Student: What surface does this nanobody cover on its target, a galactoside O-acetyltransferase from Bacillota?

Target sequence: MIGSNFFNLFIRGYNLYLKKVDPIKYAQKIGVSLGTQCRLNGSPEWGSEPWLIQIGNHTEISFDCAFITHDGATWVFREEPRYSKVLRYGKIIIGNNCFIGARSTILPGVTIGDNSIIGAESLVTKDIPAGEIWGGIPARYIGTTTDFAEKCLKETPLYDEKQIKINRRQEIERILNIDCGKEKNSQKVEK

Starting nanobody: DVQLVESGGGLVQPGGSLRLSCAASGFNVRAYAMGWFRQAPGKEREFIGAINWDGSETYYAVSEKGRFTISRDNSKNTLYLQMNSLRPEDTAVYYCAAGMFFDNRLLESYVKYWGQGTLVTVSS

In silico complex, binder last:
């Protein structure tokens, strides 16, 4: 091996590869505590202190989420002698069986209780009670996971369980009543 | 401010019973699993048991099987430990904890908030 610069480039290349192909393994390597059966859609921004982040079992984090474990805003005043030693770090805990919607940001010190749902594009600034749905900027209470489950049950149309798996696009279009438009267009345009 | 304040400790005779309480304030208890730990003089702190956020599931250390019962009342922000058939070796400082369950345990590394502890002495 020729010099430490090649080792550094190799390590950086491996980390970028790992971050893309196995984001769970990457997160664990940098110190994030993750349970089993988790799903990461891409790699979140884990912040400067990833060892302050704990995530339970069967939790999914959608794409482009960010975790902030310290408050960098102290930059504004931390060179003043009165404030030169201030610190603002916070442990982030995401419970079991949670869903974190795409492009959400979690602030330092937040705990999200089990069975909770965070809507897409949310700024989570407060603890989220277990079994609740929160969303927005900043995130506010929307409802309970149980009520949402019951609503989904009532609003689910009849669909073919085999077709949704093997002819996914066509079955989704049928459920949403889009096939009627395609059927009409197909009849107008003969091949 | 976040506080977990234990109460109900004291001196009890062997074979007796004691009920500990832990009053929580300054945070949303419904986001947390809660549990009890204890530390006897000269020993490491050990897990007693834990209860999930709504009280529907409890887990106990194998050594404490059958003698202790954990419960919580979220409307009062309070965690309880009922201890029966007490023995001198149960003498310890008892700590309330709030955190996340991980693999059916409340590991010390997953505790976010600790109480200051209450002393239980089992002596004849």
């Amino acid at each position: 091996m020729i010099g430490s610069n090649f080792f550094n480039l190799f390590i950086r290349g491996y980390n970028l590869y790992l971050k893309k192909v196995d984001p769970i393994k990457y997160a664990q390597k940098i110190g994030v505590s993750l349970g089993t059966q988790c799903r990461l859609n891409g790699s979140p921004e884990w912040g400067s202190e990833p060892w302050l982040i704990q995530i339970g079992n069967h939790t999914e984090i959608s794409f482009d989420c960010a975790f902030i474990t310290h408050d960098g805003a102290t930059w504004v005043f931390r060179e003043e002698p009165r404030y030169s030693k201030v610190l603002r770090y916070g442990k982030i805990i995401i419970g079991n069986n949670c869903f974190i919607g795409a492009r959400s940001t979690i602030l330092p010190g937040v705990t999200i209780g089990d069975n909770s749902i965070i809507g897409a594009e949310s700024l989570v600034t407060k603890d989220i009670p277990a079994g609740e749905i929160w969303g927005g900027i900043p995130a506010r209470y929307i409802g309970t996971t149980t009520d949402f489950a019951e609503k989904c049950l009532k609003e689910t149309p009849l669909y073919d369980e085999k077709q949704i798996k093997i002819n996914r696009r066509q079955e989704i279009e049928r459920i949403l009543n889009i096939d009627c438009g395609k059927e009409k267009n197909s009849q107008k345009v003969e091949k | 401010d976040v506080q977990l304040v234990e109460s109900g400790g004291g001196l009890v005779q062997p074979g007796g019973s004691l009920r500990l309480s832990c009053a929580a304030s300054g945070f949303n208890v419904r986001a947390y699993a809660m549990g009890w730990f204890r530390q006897a003089p000269g020993k490491e702190r050990e897990f007693i048991g834990a209860i999930n956020w709504d009280g529907s599931e409890t887990y106990y250390a194998v050594s404490e099987k059958g003698r202790f019962t954990i419960s919580r009342d979220n409307s009062k922000n309070t965690l309880y430990l009922q201890m029966n058939s007490l023995r001198p070796e149960d003498t310890a400082v008892y700590y309330c904890a709030a955190g996340m369950f991980f693999d059916n345990r409340l590991l010390e590394s997953y505790v976010k908030y600790w109480g200051q502890g209450t002393l239980v002495t089992v002596s004849s």

Tutor: It covers a patch of loops and short strands, including the target's Gln54 to Asn57, Lys91 to Asn96, Gly109 to Asp114 and Asp127 to Glu132. Numbering runs sequentially along each chain, with no antibody scheme. All structures and outcomes here are computed predictions, not measurements.

Student: How would you rate the binder replacement R30Y for affinity: positive, negative or null?

Tutor: Strongly negative, by prediction. In CDR1, Arg30 rests against the target's Pro129, shares a backbone hydrogen bond with Ala130 and forms a salt bridge with Glu132. The mutant has no reliable pose, plausibly because tyrosine cannot supply that charge.

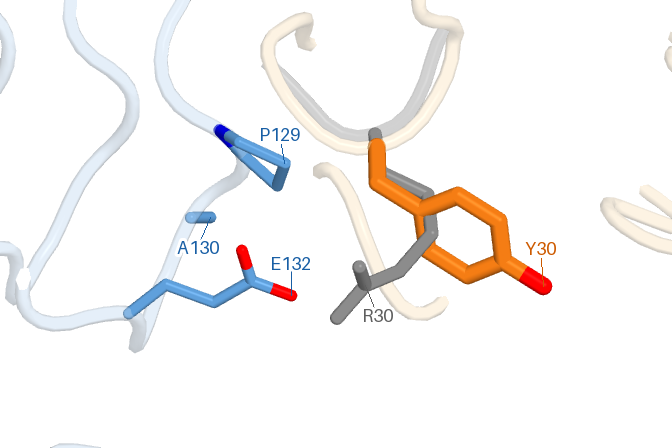
R30Y, with the old side chain gray, the new one orange, and target Pro129, Ala130 and Glu132 blue. Throughout, dashed lines are the polar contacts of just the one model drawn; the description keeps to bonds found in a majority of the models.

Student: Does R30N with D103S make this a better binder?

Tutor: No, a far worse one is predicted, with no dependable placement. Asparagine also lacks the charge for the target's Glu132, while Asp103 in CDR3 only grazes the target's Asn57 beforehand. I suspect position 30, but this mutant cannot separate the two.

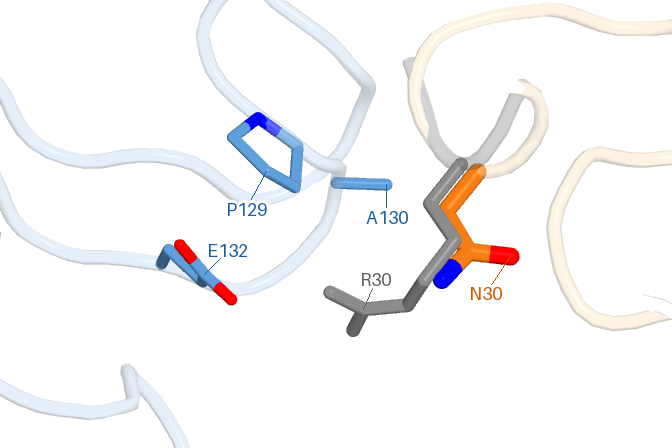
R30N overlaid on the earlier pose, beside target Pro129, Ala130 and Glu132.

Student: Which direction does binding move with L106F and S109T?

Tutor: Upward, in the prediction, so this mutant becomes the current lead. In CDR3, neither leucine nor phenylalanine at 106 makes steady contact. Ser109 has backbone hydrogen bonds to the target's Gln54 and Lys91, and Thr109 keeps only the latter. The binder's Tyr110 also loses its hydrogen bond to the target's Ser33. These contacts don't explain the gain, and neither replacement can take sole credit.

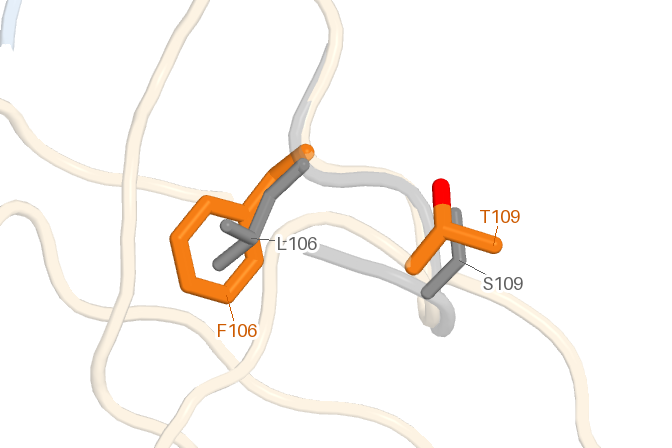
The binder replacements S109T and L106F.

Student: Is K112Y positive, negative or null for affinity?

Tutor: Very negative, the modelling suggests. Lys112 in CDR3 lies against the target's Ile93 and hydrogen-bonds to Thr111 and the Gly109 backbone. A rigid ring probably cannot mimic that flexible chain and its amine tip, and no convincing pose emerges.

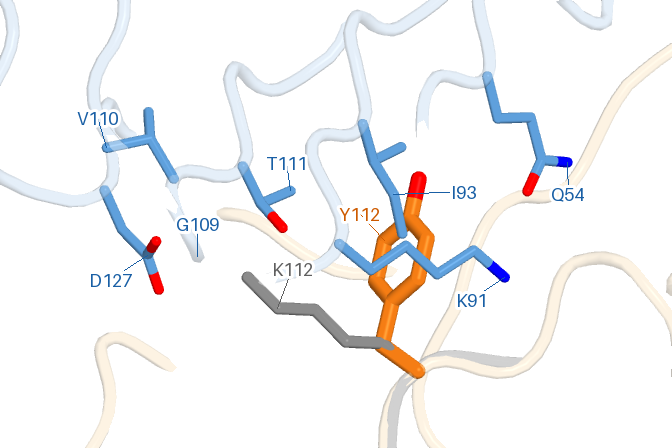
K112Y overlaid on the earlier pose, near target Ile93, Gly109 and Thr111.

Student: Does Y113N improve the binder?

Tutor: No, predicted binding is about the same, so the current lead stays. Neither tyrosine nor asparagine at this CDR3 position touches the target consistently, so the ring seems dispensable.

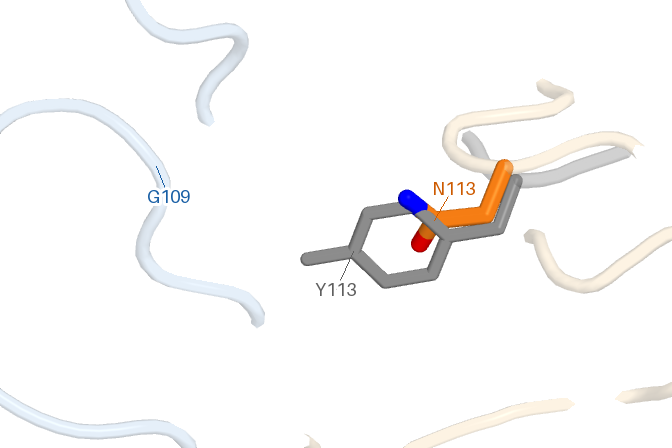
Y113N, with target Gly109.

Student: Which way does binding go with F102Y?

Tutor: Nowhere; the prediction stays roughly flat. In the current lead, Phe102 of CDR3 just brushes the target's Asn57 and Asn96. Tyrosine settles against Gln54, Ile55, Gly56 and Asn96, hydrogen-bonding to Gln54 and the Ile94 backbone. Perhaps those bonds only repay the cost of taking its hydroxyl out of water. The replacement isn't kept.

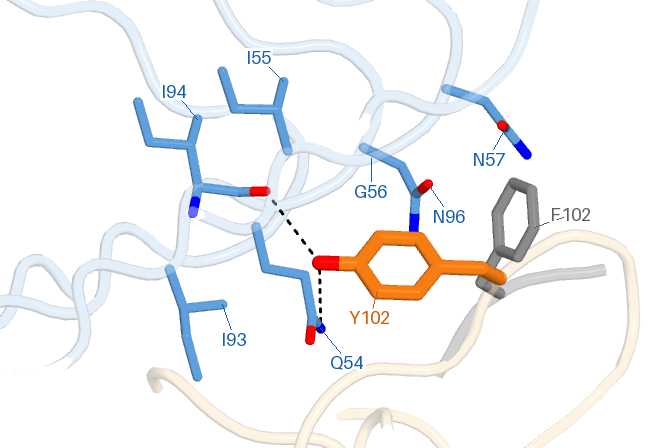
F102Y among target Gln54, Ile55, Gly56, Ile94 and Asn96.

Student: How do you rate Y113R for affinity?

Tutor: Null, as computed, and it isn't kept either. Where tyrosine makes no lasting contact, arginine just reaches the target's Gly109, apparently too lightly to matter.

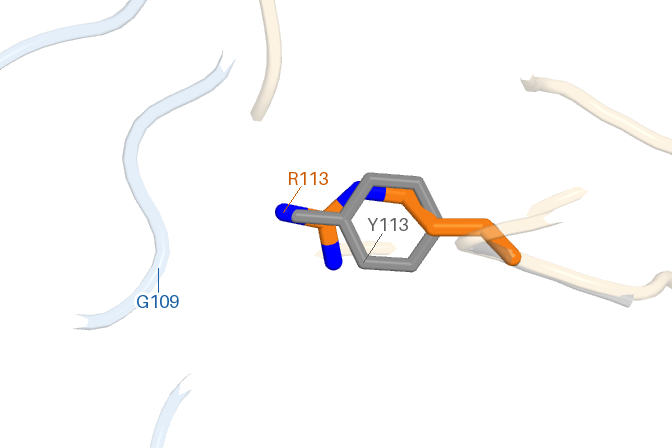
Y113R, with target Gly109.

Student: Does K112D make a better binder?

Tutor: No, a much worse one is expected, with no trustworthy pose. Aspartate is short and cannot donate hydrogen bonds as lysine does to the target's Gly109 backbone and Thr111. Taken with K112Y, this suggests that lysine's reach and amine matter.

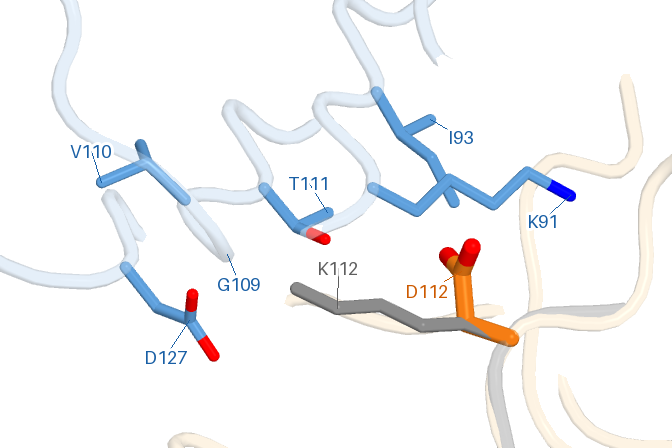
K112D overlaid on the earlier pose, near target Ile93, Gly109, Thr111 and Asp127.

Student: Where does F27Y move binding?

Tutor: Sharply downward, by prediction. Phe27 in CDR1 only skims the target's Asp127, yet adding a hydroxyl leaves the binder's placement uncertain. That light contact doesn't explain the loss; possibly phenylalanine helps shape the loop.

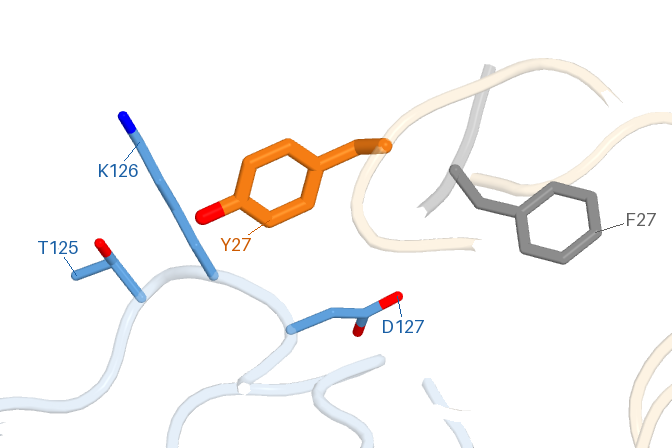
F27Y overlaid on the earlier pose, beside target Thr125, Lys126 and Asp127.

Student: Positive, negative or null for N28V with W53V?

Tutor: Heavily negative for predicted affinity. Asn28 in CDR1 grazes the target's Asp127 and Pro129, and valine sits more fully against both. Trp53 in CDR2 leans on the target's Ala130, while valine there meets Ala130 and Asp114. The added contact doesn't account for the drop, and either replacement could be responsible.

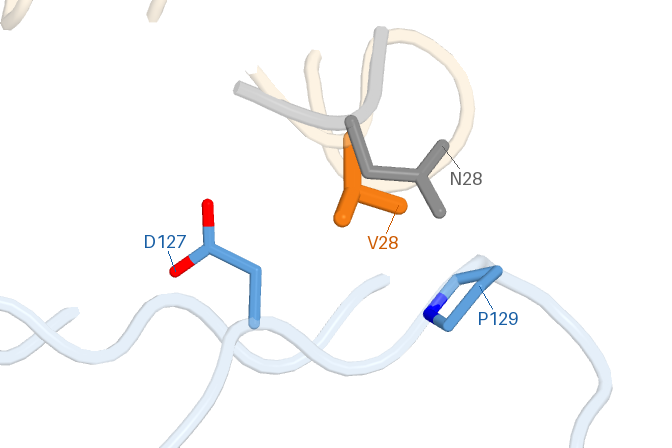
N28V beside target Asp127 and Pro129.

Student: Is the binder better with A31L?

Tutor: No, it is modelled as far worse. Ala31 in CDR1 lightly touches the target's Thr111, Gly113 and the stretch from Asp127 to Ala130. With so many neighbours around a methyl group, leucine probably has no room, and the mutant finds no clear pose.

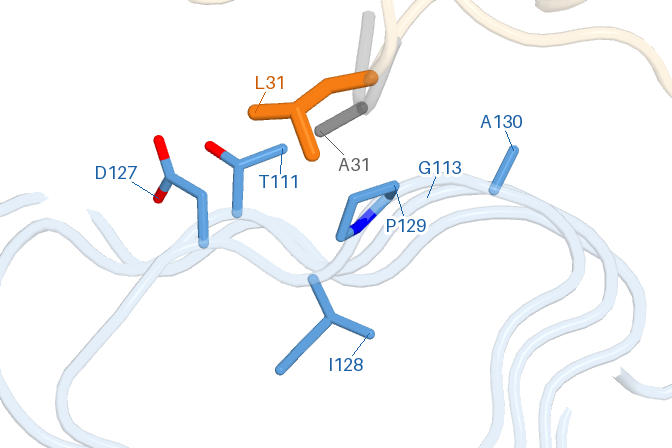
A31L among target Thr111, Gly113 and Asp127 to Ala130.

Student: Which direction does N28Y take binding?

Tutor: Steeply downward, in the prediction. Asparagine sits at the edge of the target's Asp127 and Pro129, whereas the tyrosine mutant cannot be placed reliably. A small polar residue may suit this spot, which would also fit the mutant containing N28V.

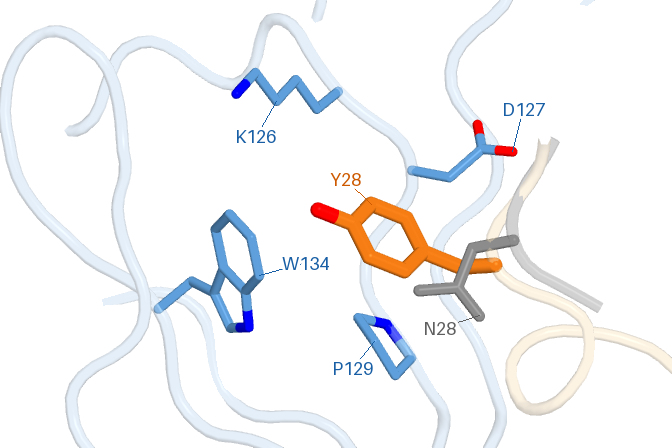
N28Y near target Lys126, Asp127, Pro129 and Trp134.

Student: How would you rate R30F with Y113N?

Tutor: Strongly negative for expected affinity, with no settled pose. Y113N alone changes little, which points to R30F. Like tyrosine and asparagine, phenylalanine cannot replace arginine's salt bridge to the target's Glu132.

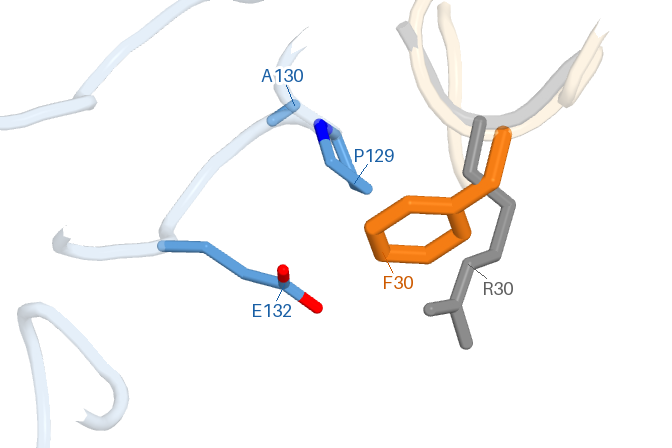
R30F overlaid on the earlier pose, beside target Pro129, Ala130 and Glu132.

Student: Does Y113D give a better binder?

Tutor: No, a worse one is predicted. Neither residue holds a contact with the target, so there is no direct explanation. Since asparagine and arginine are tolerated here, negative charge may be the trouble, perhaps by distracting the binder's neighbouring Lys112.

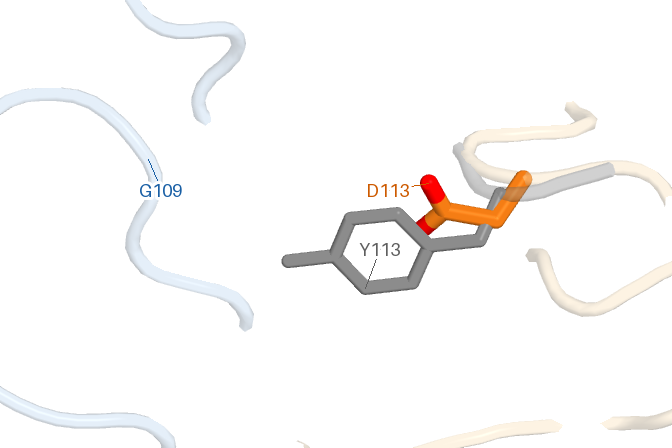
Y113D, with target Gly109.

Student: Which way does binding move with F101I?

Tutor: Upward, as computed, and F101I joins the current lead. Both residues at this CDR3 position make a backbone hydrogen bond to the target's Asn96, so the contacts leave the gain unexplained. Branched isoleucine might steady the loop.

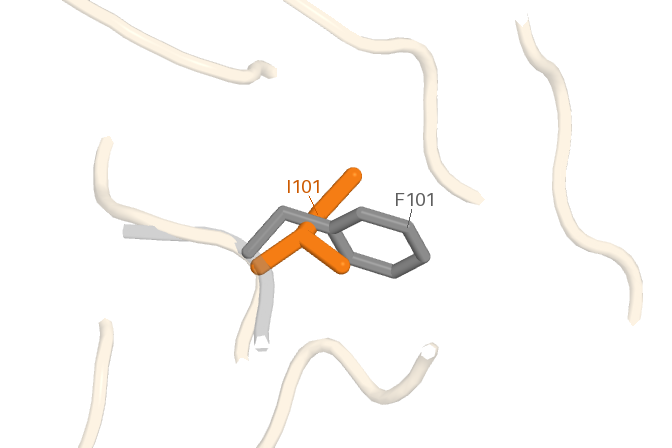
The binder replacement F101I.

Student: Is R30L with M100K positive, negative or null?

Tutor: Very negative for modelled affinity, and the pose is unresolved. Leucine cannot pair with the target's Glu132 as arginine does. Met100 in CDR3 nestles against the target's Ile93 and Gly113, where lysine would bring a charge to nonpolar packing. Either change could do the damage.

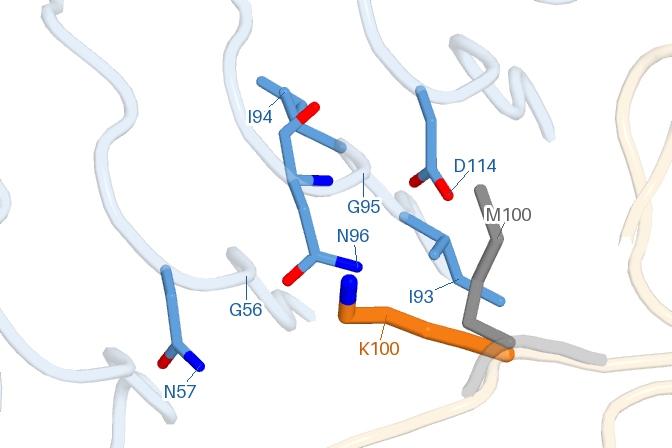
M100K overlaid on the earlier pose, near target Gly56, Ile93, Gly95 and Asp114.

Student: Does W53A make this a better binder?

Tutor: Yes, it is predicted to, and the current lead takes it on. Tryptophan presses against the target's Ala130, while alanine hardly reaches it. The bulky ring may hinder the seating of nearby loops. That casts suspicion on N28V in the earlier pair, although valine at 53 need not behave like alanine.

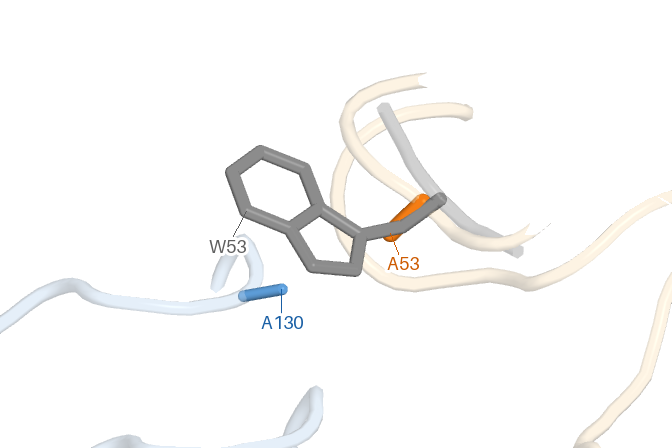
W53A beside target Ala130.

Student: Where does binding go with M100N?

Tutor: Far downward, by prediction, with no credible pose. Short, polar asparagine probably cannot reproduce methionine's fit against the target's Ile93 and Gly113. A need for nonpolar packing would also fit the mutant containing M100K.

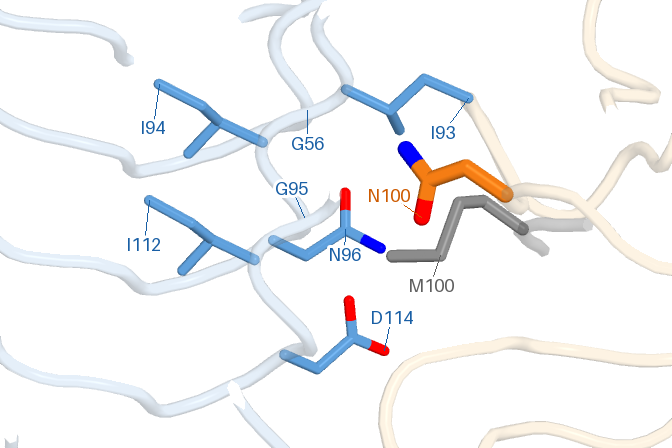
M100N near target Gly56, Ile93, Gly95 and Ile112.

Student: Which design comes out best overall?

Tutor: The one carrying W53A, F101I, L106F and S109T. Its predicted binding is far better than the starting design's, and its interface is modelled with confidence.

Its sequence: DVQLVESGGGLVQPGGSLRLSCAASGFNVRAYAMGWFRQAPGKEREFIGAINADGSETYYAVSEKGRFTISRDNSKNTLYLQMNSLRPEDTAVYYCAAGMIFDNRFLETYVKYWGQGTLVTVSS

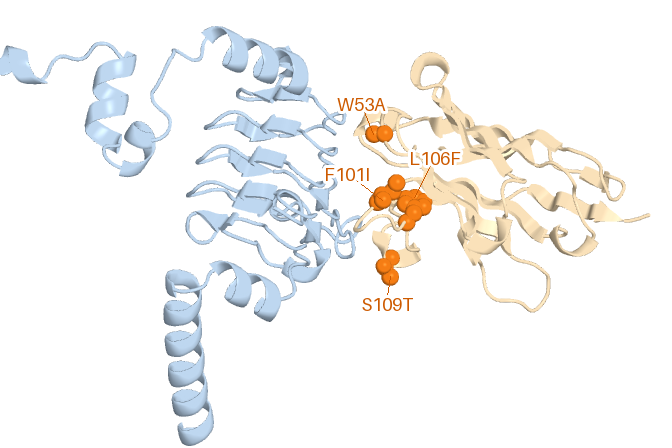
The final complex, with the target pale blue, the binder pale orange and side chains that differ from the start as orange spheres.

Student: So what does this target want from a binder?

Tutor: The predictions favor arginine at binder position 30 to pair with the target's Glu132, nonpolar methionine at 100 against Ile93 and Gly113, and lysine at 112 to reach Gly109 and Thr111. Further hydrogen bonds link the binder's Tyr32, never varied, to the target's Thr111 and Asp127, the binder's Ile101 to Asn96, and its Asp103 to Asn57.

Elsewhere on the binder, they favor small alanines at 31 and 53, isoleucine over phenylalanine at 101, Phe106 and Thr109 as a pair, and keeping Phe27 and Asn28. Position 102 accepts phenylalanine or tyrosine. They argue against removing the positive charges at 30 and 112, adding bulk at 28 or 31, making 100 polar, or putting aspartate at 113. Extra contacts alone are no guarantee of better predicted binding.